Researcher: This site on a VOC family protein from Chloroflexota mixes acidic side chains with methionines and aromatic rings, so a binder must cover greasy surface while accommodating charge. Ours is a nanobody, numbered sequentially rather than by an antibody scheme.

Target: MAHQVVHFEIPAEDVQRAVQFYSRLFGWEMEEAPGYPDYYMFDSSGGQELQGGAVQKRQPGMESPVNYISVESVSQMVGRIRELGGEILMDKSPVPGMGWIAIFHDTEGNTFGLWEDDQSAA

Starting binder: QVQLQESGGGSVQAGGSLKLSCAASGRTFIVFKMGWFRQAPGQDREFVATIRLSGSTKYADSVKGRFTISRDNAKNTGYLQMNSLKPEDTAVYYCAALVFFPVPFPLLQPYWGQGTQVTVSS

Modelled complex:
Amino acid sequence: MAHQVVHFEIPAEDVQRAVQFYSRLFGWEMEEAPGYPDYYMFDSSGGQELQGGAVQKRQPGMESPVNYISVESVSQMVGRIRELGGEILMDKSPVPGMGWIAIFHDTEGNTFGLWEDDQSAA
Amino acid sequence: QVQLQESGGGSVQAGGSLKLSCAASGRTFIVFKMGWFRQAPGQDREFVATIRLSGSTKYADSVKGRFTISRDNAKNTGYLQMNSLKPEDTAVYYCAALVFFPVPFPLLQPYWGQGTQVTVSS
């Protein structure tokens, strides 16, 4: 399994300002997520691919863009990250019925997410 | 985990019509963007059409005026009406979707169907 970026999150102090910036710069079409005010989904592939992300209000501890990388096992990868000198910020957590996530810092202090597809996650 | 199930493929003579369906099933989710891609033998996968949650559509130039994409949000199902089919439309057609998981942790994730064969005879 290739470890691909499957989602990326762009934090913003002013979400509307950021949405306008990226829409004008890259032509990304932004759509507010139903039920999630001020959370905008986008497709970064230019309309020919399934590469997406979101713009949302900046949160403490997640001050910079975060790429989520697909893995076969969040549990194994968390262990591997610790061995390689990374730091786990949020240990394996469920998205019920869909999969598992974790958040980590690499050795350079960059924040990344992990994603594992698993319909049994609970 | 979201599963995409295609149906409606088959064989027709040139000038004929087919309607493809793609049903997304799984736990609570929103299909932000749904679309069709196709791959003929020995060719790269190519974009055919997409439709966003809002109803906004895009088409490849080669299918404009002949194919119509639509979606039924209540059923989480997309449709591709293919009219005036040509032998050049022969390919495996793949449904694809960007799916938003609003609870408990909002993320967009790409999903692909297994593909359905469309064959257009002279």

Modeller: All structures and binding outcomes here are computed, not measured. Each trial changes the best binder so far, which we call the template.

Researcher: Any binding penalty from Leu53Glu?

Modeller: None predicted, and no bonus either. In CDR2, leucine rests against the target's Pro34, while glutamate only grazes it. The binder's Ser54 also loses its backbone hydrogen bond to target Glu31, so both contacts seem dispensable here. The template keeps leucine.

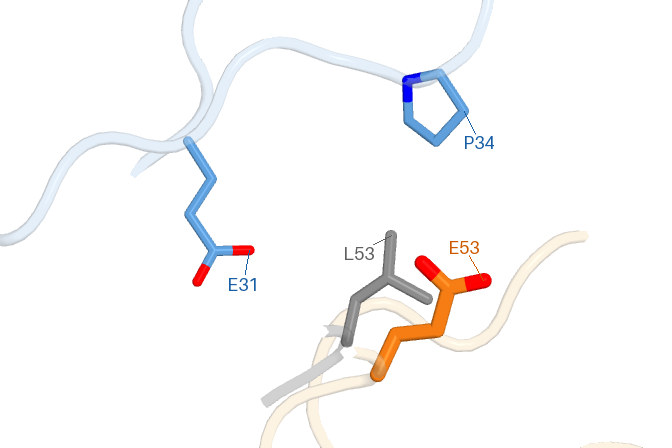
Leu53Glu near target Glu31 and Pro34, with the old side chain gray, the new one orange and target residues blue. Here and below, any dashes link polar atoms that lie close in one sampled model; the description keeps to bonds found in a majority of the models.

Researcher: Is Lys33His worth making?

Modeller: Probably, yes; a gain is predicted. This CDR1 position trades a salt bridge with target Asp43 for a hydrogen bond and adds contact with target Gly47. The ring may fit this spot more snugly. His33 joins the template.

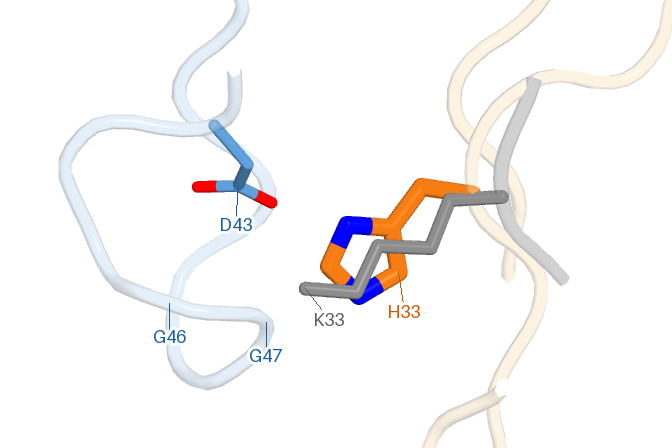
Lys33His with target Asp43, Gly46 and Gly47.

Researcher: Is Arg27Lys better, worse or the same as the template?

Modeller: Worse, by prediction. The CDR1 arginine lies against target Gly97, whereas lysine only brushes target Met98. Both are positive, so lost packing is a likelier cause than charge.

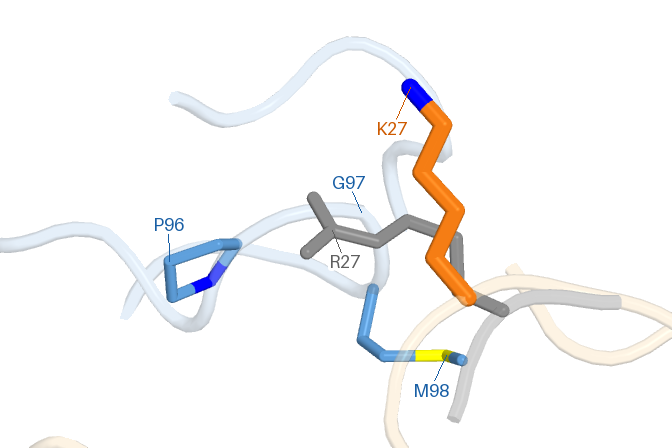
Arg27Lys beside target Pro96, Gly97 and Met98.

Researcher: True or false: combining Arg27Lys, His33Lys and Gln109Arg would outperform the template.

Modeller: False, it is expected to underperform. Lys33 and CDR3's Arg109 form salt bridges with target Asp43 and Asp117, respectively. However, Lys27 finds no stable partner, and binder Tyr111 loses its hydrogen bond to that same Asp117. The changes' individual effects cannot be separated here.

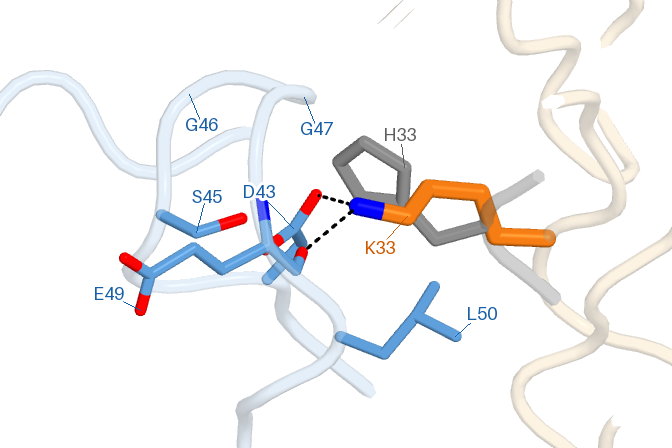
His33Lys with target Asp43, Ser45 and Glu49.

Researcher: Does Gln109Arg with Pro110Ser sacrifice binding strength?

Modeller: No, predicted strength improves. Arg109 keeps glutamine's packing against target Val6 and Trp115, exchanging a hydrogen bond to that tryptophan for a salt bridge with target Asp117. Ser110 settles against target Leu50, which proline only skimmed. Either change could be responsible, and both enter the template.

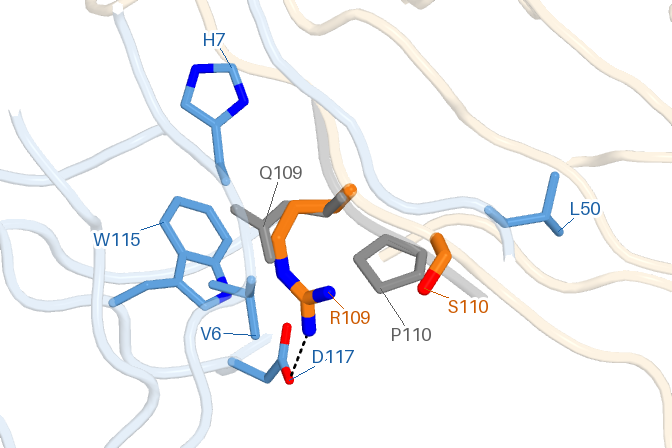
Gln109Arg and Pro110Ser with target Val6, Leu50, Trp115 and Asp117.

Researcher: What happens to binding if His33Lys goes in now?

Modeller: Predicted binding stays about level. Lysine replaces the hydrogen bond to target Asp43 with a salt bridge and reaches target Leu50. Histidine's earlier advantage apparently depends on the surrounding sequence. The template keeps His33.

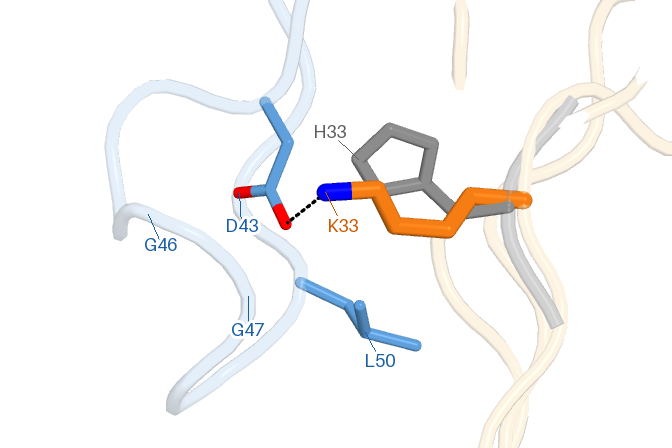
His33Lys near target Asp43 and Leu50.

Researcher: Any penalty from Ser56Ile, Leu108Phe and Arg109Pro together?

Modeller: Yes, a large predicted penalty. Position 56 in CDR2 hardly meets the target either way. Pro109 gives up target Val6 and the salt bridge to Asp117, while Phe108 spreads onto target Tyr39, Gly52 and Gly53. Lost charge pairing, a constrained backbone or crowding could each contribute.

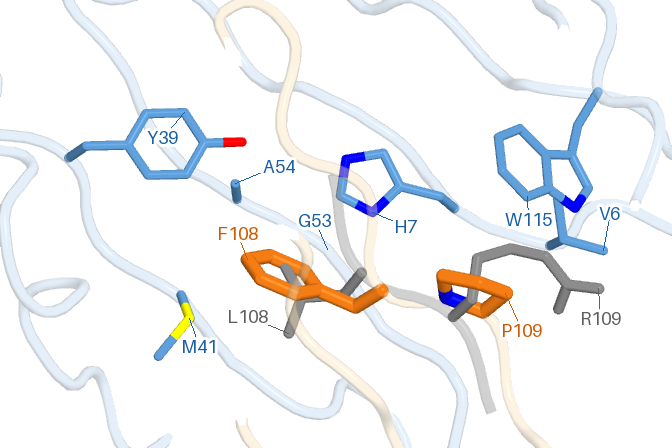
Leu108Phe and Arg109Pro with target Val6, His7, Tyr39, Met41 and Trp115.

Researcher: Is Leu108Asn worth it?

Modeller: Probably not; binding is predicted to fall sharply. Asparagine keeps the backbone hydrogen bond to target His7 and gains a bond to the backbone of target Gly53, but loses leucine's packing against target His7 and Met41. This CDR3 position seems to need nonpolar bulk more than another hydrogen bond.

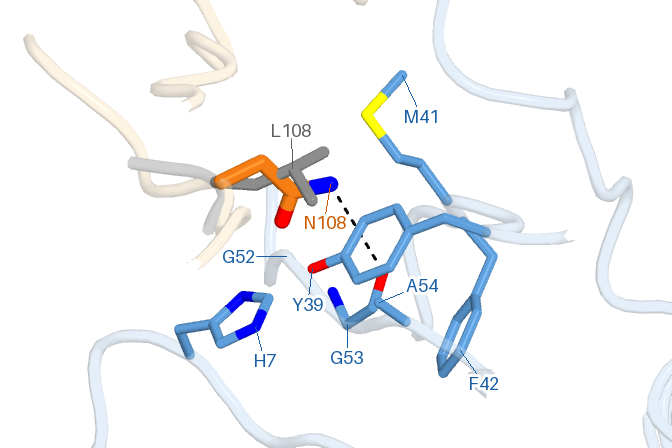
Leu108Asn among target His7, Met41, Gly52 and Gly53.

Researcher: Is a variant with His33Ala, Phe101His and Ser110Gly better, worse or the same?

Modeller: Worse, as modelled. Ala33 cannot hydrogen-bond to target Asp43 as histidine does, and Gly110 lets go of target Leu50. In CDR3, His101 still meets target Met98, though with a more polar ring. Any of these could matter.

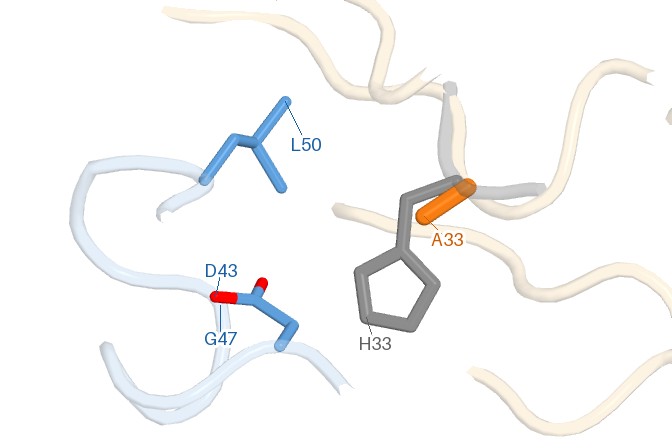
His33Ala with target Asp43, Gly47 and Leu50.

Researcher: True or false: Ala96Leu would beat the template.

Modeller: False, weaker binding is predicted. At the base of CDR3, leucine presses on target Leu50, which alanine scarcely reaches. But the binder's framework residues Phe37 and Trp112 lose their contact with it, suggesting that the added bulk displaces useful packing.

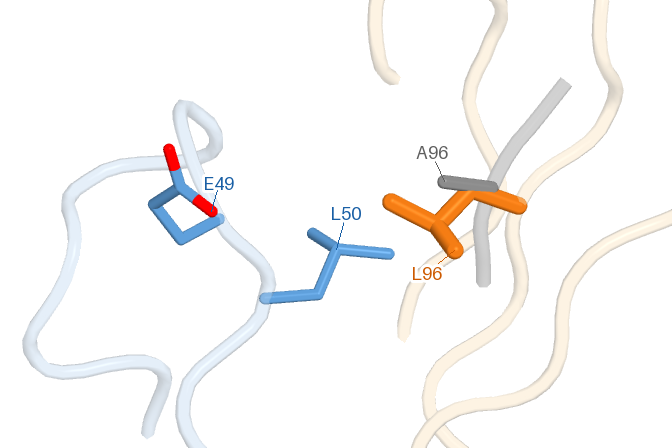
Ala96Leu beside target Glu49 and Leu50.

Researcher: Do Phe105Gly and Pro106Gly together sacrifice strength?

Modeller: Yes, computed strength drops. In CDR3, Phe105 covers target Met90, Ser93, Val95 and Ile101, a mostly hydrophobic patch that glycine vacates. Gly106 retains the backbone hydrogen bond to target Tyr39 but loses proline's packing there and on target Tyr36. Lost burial or a looser loop may explain it.

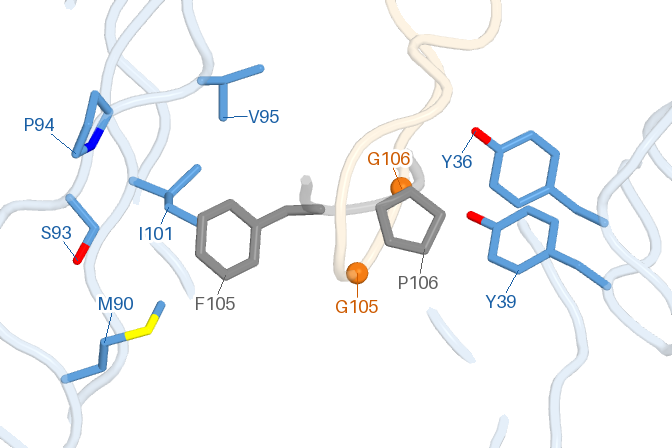
Phe105Gly and Pro106Gly with target Tyr36, Tyr39, Met90, Val95 and Ile101.

Researcher: What happens with Lys58Tyr, Phe105Trp and Pro106Phe?

Modeller: Predicted binding decreases greatly. Tyr58 in CDR2 gains a hydrogen bond to target Glu29, and Phe106 keeps proline's partners. Trp105 holds target Met90 and Ile101 but loses Ser93 and Val95. Those contacts hardly explain so large a drop; the bigger rings may strain the loop.

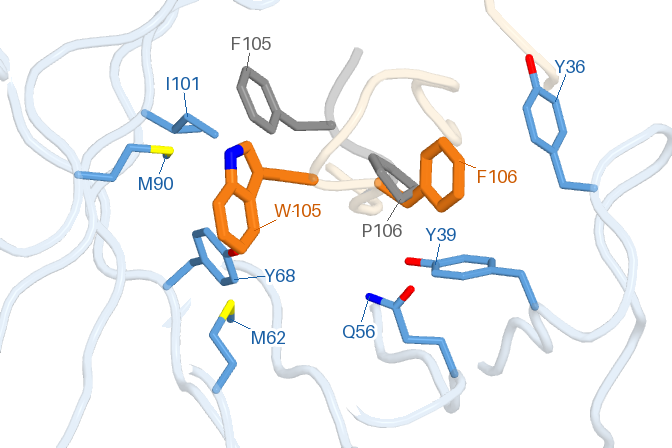
Phe105Trp and Pro106Phe with target Tyr36, Tyr39, Met90 and Ile101.

Researcher: Any penalty from Ile30Phe, Leu98Val and Arg109Ala?

Modeller: Yes, a severe one is predicted, and no reliable bound arrangement emerges. In the template, Ile30 meets target Pro34, Leu98 sits against target Asp43, Leu50 and Gly52, and Arg109 pairs with target Asp117. Which of these contacts suffers is unknown.

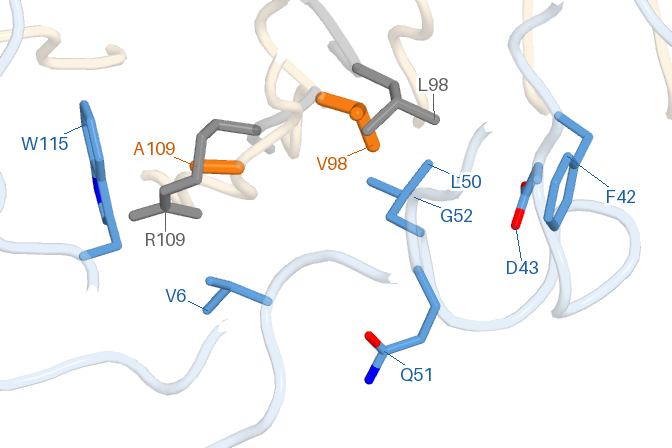
Leu98Val and Arg109Ala with target Val6, Asp43, Leu50 and Trp115.

Researcher: Would Phe32Met be worthwhile?

Modeller: Probably not; binding is expected to fall. Both CDR1 side chains touch target Glu31, Met41 and Phe42, so the partners alone do not explain it. A rigid, flat ring may cover them better than a flexible chain.

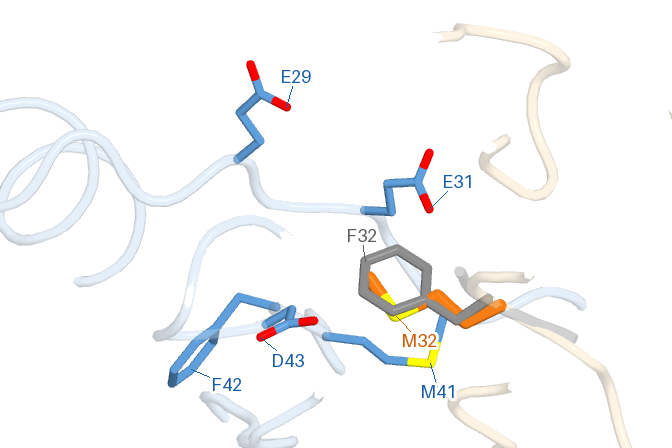
Phe32Met against target Glu31, Met41 and Phe42.

Researcher: Is Pro104Val with Leu107Ala better, worse or the same?

Modeller: Far worse, by prediction. Val104 loses proline's hold on target Val95 and Pro96, while Ala107 keeps target His7 but no longer reaches Trp115. Replacing proline might also reshape CDR3, though neither change is isolated.

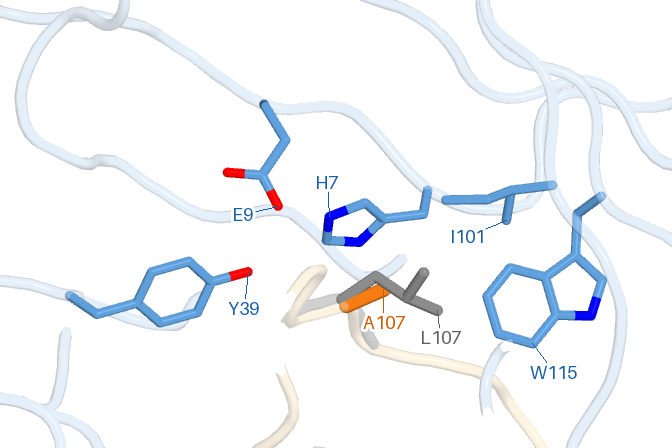
Leu107Ala near target His7 and Trp115.

Researcher: True or false: Phe32Leu with Tyr111Gly would outperform the template.

Modeller: False, it is predicted to fall far short, and its placement is too uncertain to assign contacts. The changes remove the Phe32 ring from target Glu31, Met41 and Phe42, along with a CDR3 tyrosine that lightly touches target Asp117. Either ring could be important.

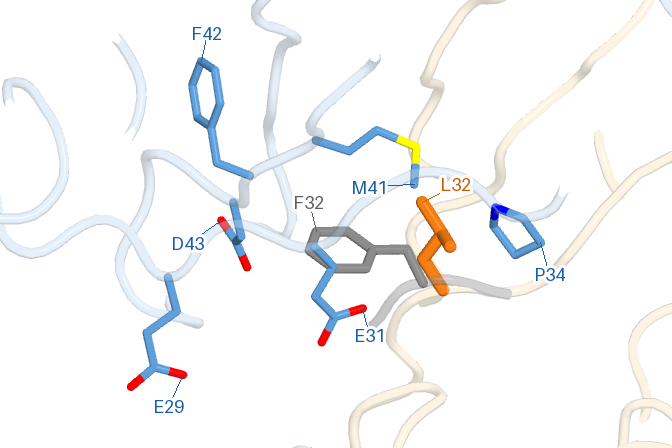
Phe32Leu with target Glu31, Met41 and Phe42.

Researcher: Does combining Arg27Lys, Pro106Gly and Leu107Gly sacrifice strength?

Modeller: No, predicted strength improves. Gly106 leaves target Tyr36 and Tyr39, and Gly107 gives up leucine's packing on target His7 and Trp115. Meanwhile, Lys27 lies against target Gly97 and Met98, where this template's arginine only grazes the methionine. Binder Gln1 and Phe29 also engage that methionine, and binder Phe101 gains target Val95. A more flexible CDR3 may let the binder reseat, but no single change earns the credit. All are carried forward.

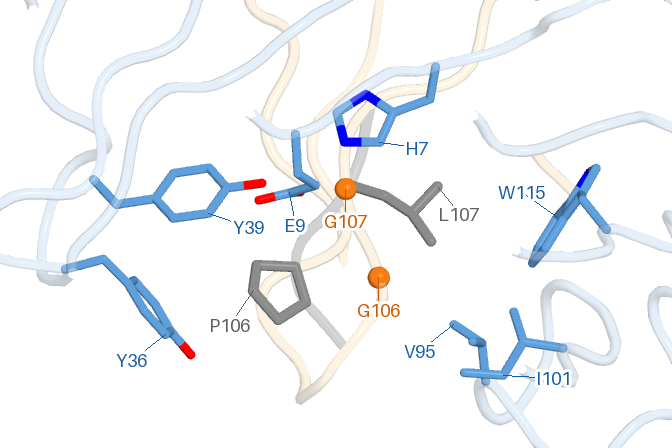
Leu107Gly and Pro106Gly with target His7, Tyr36, Tyr39 and Trp115.

Researcher: Which design is best overall?

Modeller: The one carrying Arg27Lys, Lys33His, Pro106Gly, Leu107Gly, Gln109Arg and Pro110Ser. It is predicted to bind far better than the start, with a confidently modelled interface.

Final binder: QVQLQESGGGSVQAGGSLKLSCAASGKTFIVFHMGWFRQAPGQDREFVATIRLSGSTKYADSVKGRFTISRDNAKNTGYLQMNSLKPEDTAVYYCAALVFFPVPFGGLRSYWGQGTQVTVSS

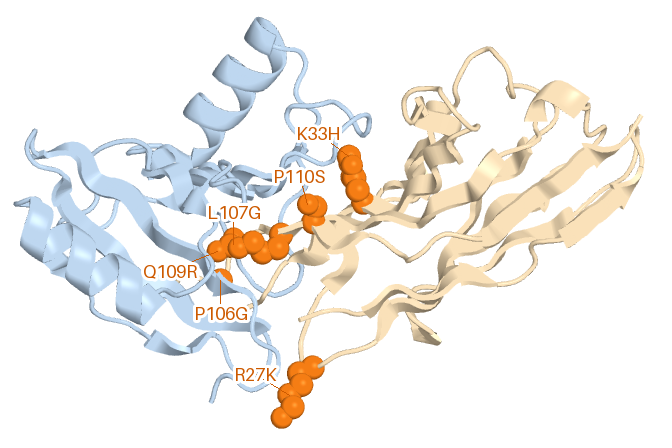
The final complex, with the target pale blue, the binder pale orange and side chains that differ from the start as orange spheres.

Researcher: What does this target want from a binder?

Modeller: The predictions favor well-fitted nonpolar packing. The clearest cases are leucine at binder position 108 and phenylalanine at 32, both against target Met41. Binder Leu98, Phe100, Phe101 and Phe105 extend that surface, although their separate contributions are untested.

For the acidic residues, they favor a hydrogen-bonding or positive side chain at binder position 33, facing target Asp43, while binder Arg52 pairs with target Glu29 and Glu31. Arg109 and Ser110 help as a pair, though the arginine's salt bridge is absent from the final model.

They disfavor asparagine at binder position 108, extra bulk at 96, and the combinations that strip or enlarge both 105 and 106. Glycines at 106 and 107 are favored in company with Lys27, which hurts alone in an earlier template, so those changes are best kept together.